Substitutions in a nanobody against 5-hydroxyisourate hydrolase

The target is 5-hydroxyisourate hydrolase from Actinomycetota, an enzyme of uric acid breakdown. The site spans strands and loops near both ends of its sequence.

Target sequence: MSKLSTHILNTSNGLPAAGVKVTYRANGVIVASALTNSDGRVENLLNGAALTTGKHTLTFEVSGYFAAQEQESFFSDINVDFLVNDLNRNYHVPLLLSPFSFTTYRGS

Starting nanobody: QLQLVESGGGLVQAGGSMRLSCAASGSISLDFVGWHRQAPGKQRELVAAIFGSGLEYDDSVKGRFTISRDNTKNTVYLQMNSLKVEDTAVYYCARVMWSKDESFYWGQGTQVTVSS

Computed backbone of the complex, before any changes:
Amino acid sequence: MSKLSTHILNTSNGLPAAGVKVTYRANGVIVASALTNSDGRVENLLNGAALTTGKHTLTFEVSGYFAAQEQESFFSDINVDFLVNDLNRNYHVPLLLSPFSFTTYRGS
Amino acid sequence: QLQLVESGGGLVQAGGSMRLSCAASGSISLDFVGWHRQAPGKQRELVAAIFGSGLEYDDSVKGRFTISRDNTKNTVYLQMNSLKVEDTAVYYCARVMWSKDESFYWGQGTQVTVSS
């Protein structure tokens, strides 16, 4: 069964980013929303749905997270669009997050 | 921890310079590597970092501090110029190993004290 996961690390304080709301859309349709856990992870955003081909989006709602950390942030939401063509693999989309920059990539 | 060894800290007068070094076990060329600092009573905060070809600096140190790495020696450097009393902190080398896991690894820290 395929998984779609994420992991958020706050590079400004060196800790996992817990409690970040992540919304997953497949071809524009919301499939799930979840908060990152104490390790900064959402283990599977598919939540029982089958993986489909096409355009997928993760939306990271980071402004509320930084406000709770009493940190100023440049970002409100971070949207990452990616393509799914291989239905027989897992997808992992991690986020290295700081108040004024982020980095993402296709993880393992 | 065992993969990161810091050196170069100590006492320096305001306006002075200091260079911190962090020796890592194994290749760092694909990693996030950086320096954080923790002043008394404060949380650990990023000072400077390298990931890929990107560089990040805290606004308070931009133009005064330079992060660099030597991939042949697996060593990260922090050159600190025009030091101010508010730069006083324990400085920690940090690494995220993308090929292994997505966890922070920390050195033991080195004290930097800037006297007026």
């Amino acid at each position: 069964m395929s998984k779609l996961s994420t992991h958020i690390l706050n590079t400004s304080n060196g800790l996992p980013a817990a409690g970040v709301k992540v919304t997953y859309r497949a071809n524009g349709v919301i499939v799930a929303s979840a908060l990152t856990n104490s390790d900064g992870r959402v283990e599977n955003l598919l939540n029982g749905a089958a993986l489909t081909t096409g355009k997928h989006t993760l939306t990271f709602e980071v402004s509320g997270y930084f406000a709770a950390q009493e940190q100023e942030s440049f970002f409100s939401d971070i949207n990452v669009d990616f393509l799914v063509n291989d239905l027989n693999r897992n997808y992992h989309v991690p986020l290295l997050l700081s108040p004024f920059s982020f980095t993402t990539y296709r993880g393992s | 921890q065992l993969q990161l060894v810091e050196s170069g800290g100590g006492l320096v007068q305001a306006g002075g310079s200091m260079r911190l070094s962090c020796a890592a076990s194994g290749s760092i060329s694909l990693d996030f590597v950086g320096w954080h600092r923790q002043a008394p009573g404060k949380q650990r905060e990023l000072v400077a970092a390298i990931f890929g070809s990107g560089l990040e600096y805290d606004d308070s140190v931009k133009g005064r501090f330079t992060i660099s790495r030597d991939n042949t020696k697996n060593t990260v450097y922090l050159q600190m110029n025009s030091l101010k009393v508010e730069d006083t902190a324990v400085y920690y080398c940090a690494r995220v190993m993308w090929s292994k896991d997505e966890s922070f690894y920390w050195g033991q820290g080195t004290q930097v004290t800037v006297s007026s």

Numbering is sequential along each chain and follows no antibody scheme. The target site offers nonpolar residues such as L9, P94 and L96 beside polar ones such as H7, T11, H92 and S98. Every structure and binding effect here is predicted by computation, and none is measured. Each variant is built on the best design so far, called the reference, and compared with it.

1. What does E102->K do in the binder's CDR3, where glutamate hydrogen-bonds to target H7 and H92 and rests against P94? It is expected to hurt greatly, and the binder can no longer be placed reliably. Lysine reverses the charge and cannot accept hydrogen bonds, which probably suits these histidines poorly.

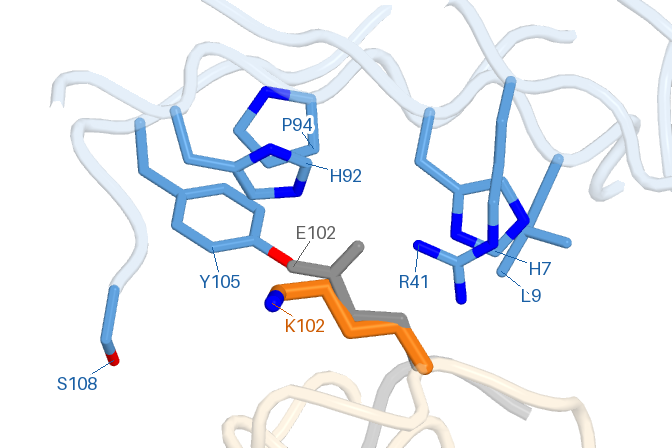
E102->K near target H7, H92 and P94, with the old side chain gray, the new one orange and target residues blue. Only one of the repeated predictions is pictured each time, with dashes for its possible hydrogen bonds; a bond that most other predictions lack is treated as absent in the text.

2. Can E102->Y put an aromatic hydroxyl to use beside those same target histidines? The substitution is predicted to be highly deleterious. No dependable binding arrangement emerges, so a poor fit for the long, rigid side chain is only a guess.

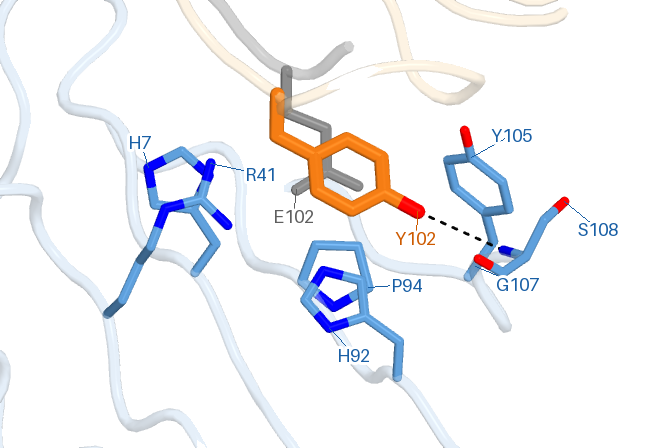
E102->Y near target H7, H92, P94 and Y105.

3. In CDR1, the binder's F32 lies against target T11 and L96, so what comes of adding a hydroxyl with F32->Y? The change is predicted to be neutral. Tyrosine touches the same residues, suggesting that the ring does the work.

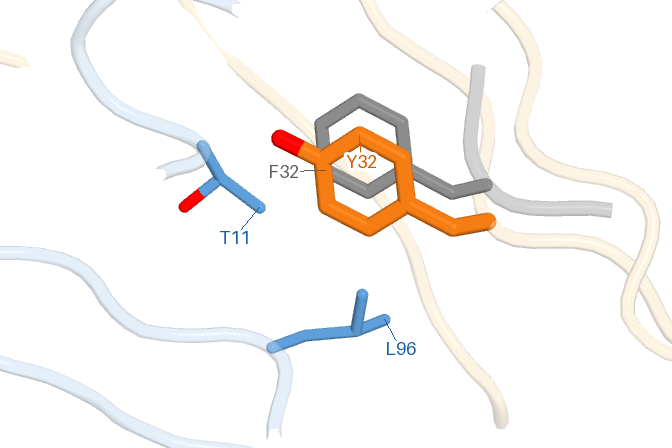
F32->Y beside target T11 and L96.

4. How does E102->R fare in place of the glutamate bonded to target H7 and H92? It is predicted to be very harmful, and the binder's placement becomes uncertain. Like lysine, arginine is long, positive and a hydrogen-bond donor, so it may be similarly mismatched.

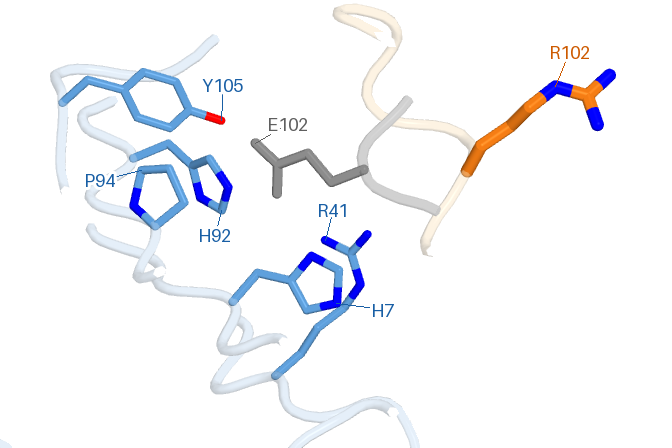
E102->R, overlaid on the earlier design's pose, near target H7, R41 and H92.

5. What if F32->W enlarges the ring that meets target T11 and L96? This is expected to help, and the variant becomes the reference. Tryptophan keeps those partners, while binder F104 gains contact with target L15. The broader ring probably covers the patch more fully.

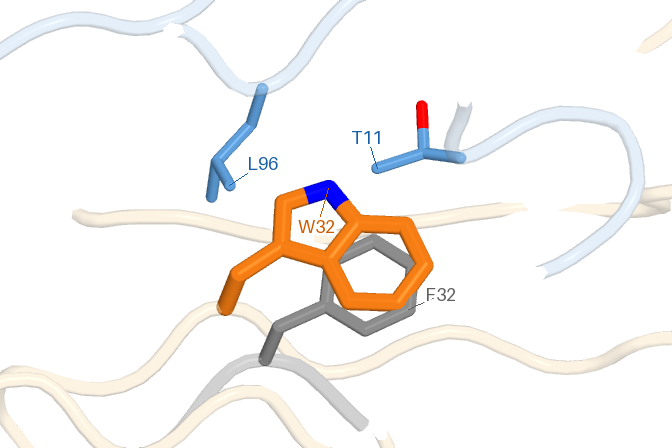
F32->W beside target T11 and L96.

6. And what if W32->S puts a small polar group where that ring touches target T11 and L96? The prediction is strongly deleterious, with no trustworthy complex to inspect. Since phenylalanine, tyrosine and tryptophan all serve here, the likely cause is lost nonpolar surface.

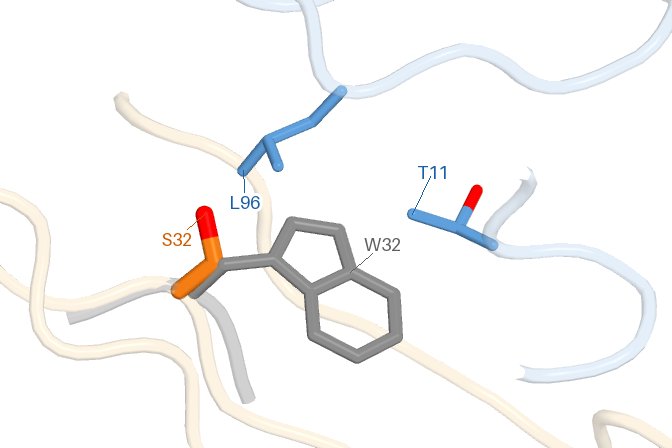
W32->S beside target T11 and L96.

7. In CDR2, binder E56 hydrogen-bonds to target S98 and touches S101, so what follows from E56->K? The substitution is expected to hurt. Lysine touches and hydrogen-bonds to target S101 but leaves S98. The new bond apparently does not repay the old, though the reversed charge may also matter.

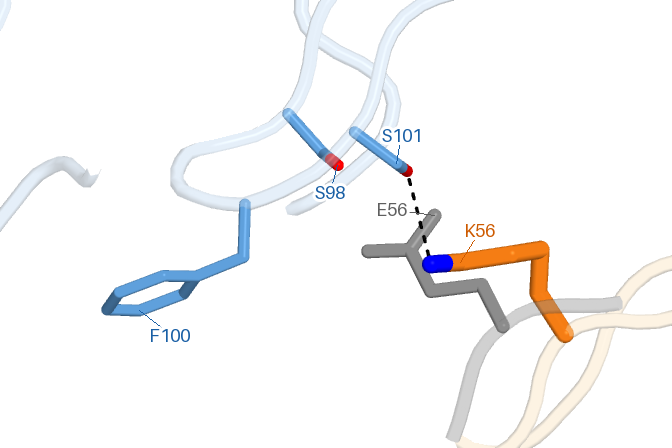
E56->K near target S98, F100 and S101.

8. What happens when E102->F sets a nonpolar ring where glutamate meets target H7, H92 and P94? It is predicted to be harmless, though no gain, so the reference keeps glutamate. Phenylalanine lies against target H7, L9, P94, L95, L96 and Y105. That broad contact plausibly offsets the lost hydrogen bonds. Tyrosine's different result may reflect its hydroxyl, but that variant also lacks the binder's W32.

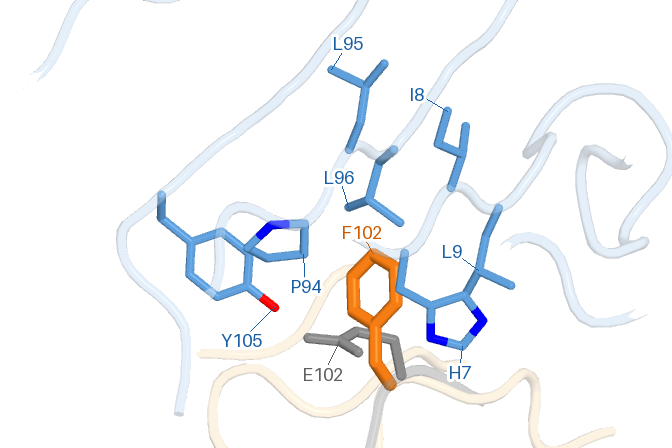
E102->F among target H7, L9, P94, L95, L96 and Y105.

9. Does the hydroxyl of F51->Y matter in CDR2, where phenylalanine contacts target T103 and Y105? The effect is predicted to be neutral, and the reference stands. Tyrosine retains only the T103 contact, hinting that reaching target Y105 from here is dispensable.

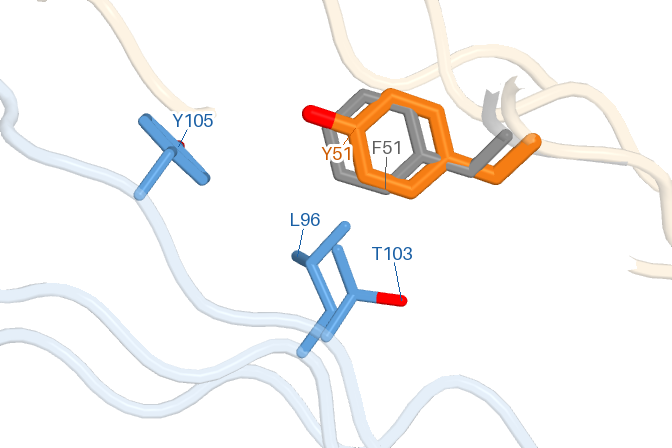
F51->Y near target L96, T103 and Y105.

10. How do F51->L and E102->H act together, replacing the ring against target T103 and Y105 and the glutamate bonded to H7 and H92? The pair is predicted to be harmful. Leucine keeps contact with target T103. Histidine touches target H7, H92 and P94, hydrogen-bonding to H92 and Y105 and, through its backbone, to H7. Plentiful contacts thus guarantee little, and neither substitution can be blamed alone.

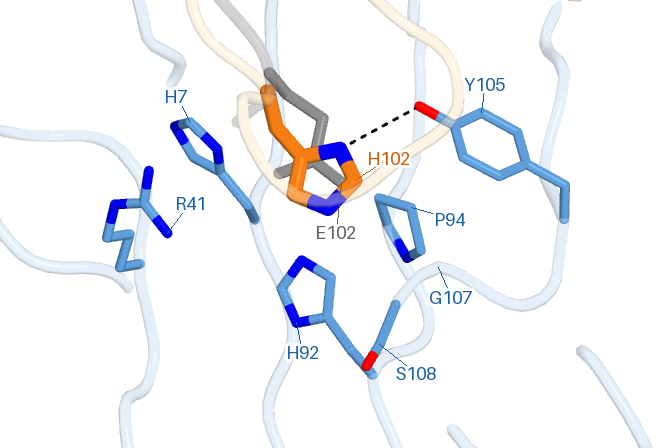
E102->H near target H7, H92, P94 and Y105.

11. What does V96->A do to the CDR3 valine that leans on target L9? Trimming it is predicted to be deleterious. Alanine only grazes target L9 and L96. Binder F104 also loses contact with target L9 and L15, and binder L46 loses its backbone hydrogen bond to target S12. Valine seems to help seat the surrounding interface.

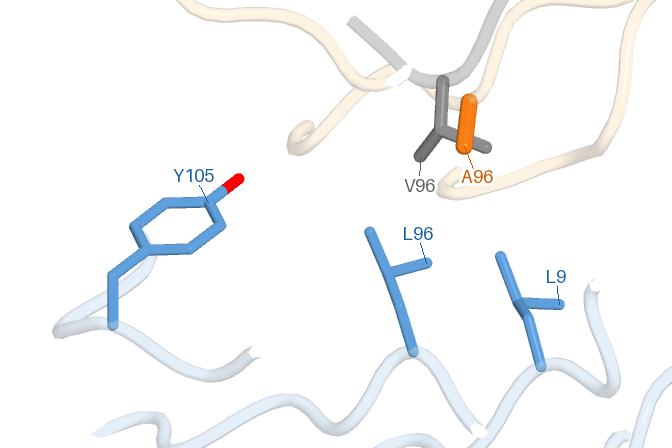
V96->A near target L9, L96 and Y105.

12. How about F51->V, which shrinks the side chain touching target T103 and Y105? It is predicted to be beneficial and joins the reference. Valine merely brushes target T103, so the contacts do not explain the gain.

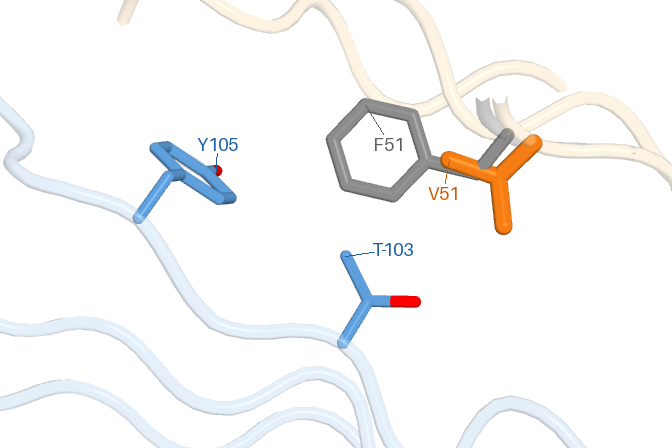
F51->V beside target T103 and Y105.

13. Binder S99 in CDR3 scarcely reaches target S108, so what does S99->R bring? The substitution is predicted to be helpful and is carried forward. Arginine lies against target Y105 and hydrogen-bonds to the backbone of R106, while its own backbone bonds to S108. The added reach seems to outweigh both the nearby positive charge of target R106 and a lost contact between binder E102 and target L9.

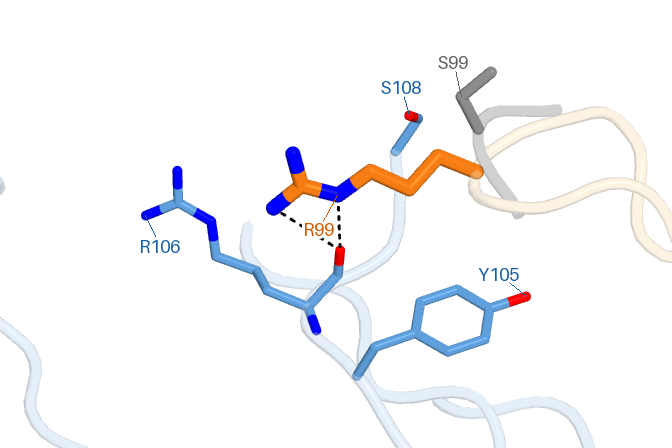
S99->R near target Y105, R106 and S108.

14. Can E102->S supply what glutamate offers target H7, H92 and P94? It is expected to hurt severely. Serine still hydrogen-bonds to both histidines, but binder R99 loses its contact with target Y105 and its bond to R106, and binder F104 loses target L15. Perhaps the short, uncharged side chain keeps its bonds at its neighbors' expense.

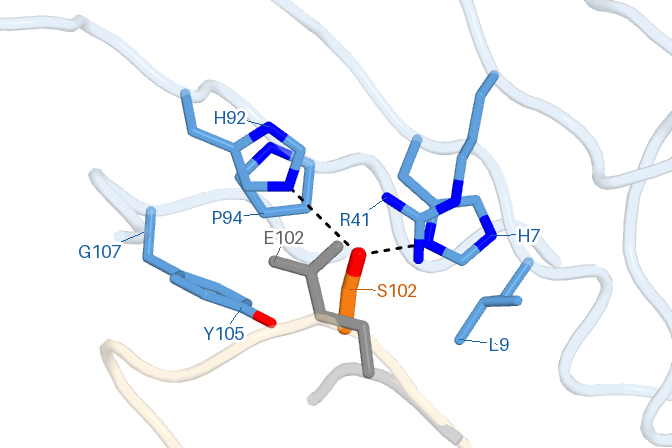
E102->S near target H7, H92, P94 and Y105.

15. What of V51->Y with S103->R, where the old binder residues only skim target T103 and L9, respectively? Together they are expected to help, and both enter the reference. Tyrosine settles against target T103, while arginine hardly reaches L9. Binder W98 gains contact with target L9, P94 and L95, although binder V96 loses target L9 and L96, and binder R99 loses its bond to target R106. The rearrangement may account for the gain, but neither substitution can be credited alone.

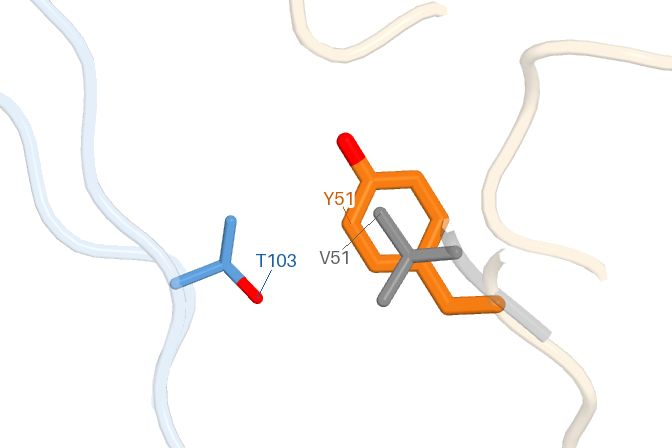
V51->Y beside target T103.

16. How does E102->L fare, now that glutamate hydrogen-bonds to target H7, H92 and Y105 and touches P94? It is predicted to be strongly harmful. Leucine contacts target H7, L9, P94 and L95, while binder W98 loses L9, P94 and L95. Binder V96 regains target L96, and the backbone of binder K100 bonds to target Y105. Leucine probably competes with W98 for the same surface while giving up glutamate's bonds.

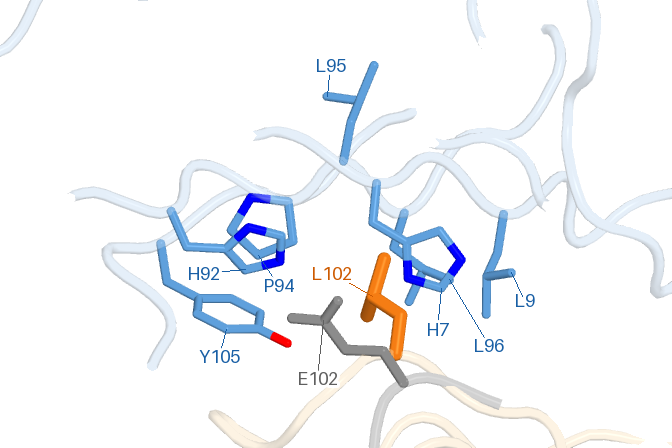
E102->L among target H7, L9, H92, P94 and L95.

The best design overall is variant 15, which carries F32->W, F51->Y, S99->R and S103->R and is predicted to be far better than the start.

Final sequence: QLQLVESGGGLVQAGGSMRLSCAASGSISLDWVGWHRQAPGKQRELVAAIYGSGLEYDDSVKGRFTISRDNTKNTVYLQMNSLKVEDTAVYYCARVMWRKDERFYWGQGTQVTVSS

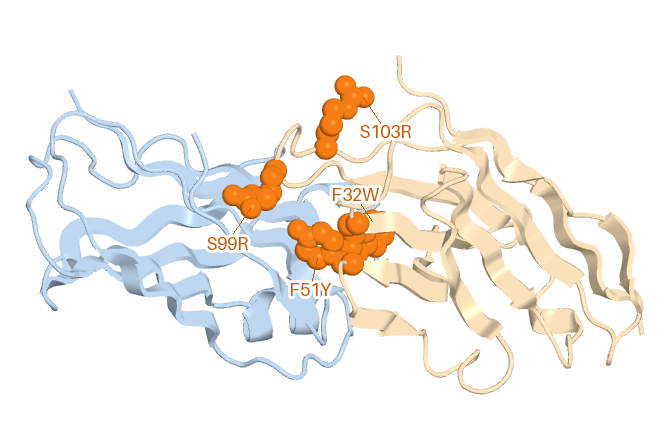
The final complex, with the target pale blue, the binder pale orange and side chains that differ from the start as orange spheres.

What, then, does this target want from a binder? The predictions favor a large aromatic at binder position 32, preferably tryptophan, over target T11 and L96. They favor glutamate at 102 facing target H7 and H92, with phenylalanine the only replacement tried that holds level, and glutamate over lysine at 56, beside target S98. Arginine at 99 usefully reaches target Y105. Position 51 is more permissive, taking valine or tyrosine, the latter paired with arginine at 103 in the best design.

Around these, the modelled interface rests on binder W98 and F104, which cover the surface around target L9, and on framework residues H36, L46 and W106, which meet target T11, S12 and G14, although no variant alters them. The predictions argue against serine at binder position 32, alanine at 96, lysine at 56, and a positive charge, serine, leucine or tyrosine at 102.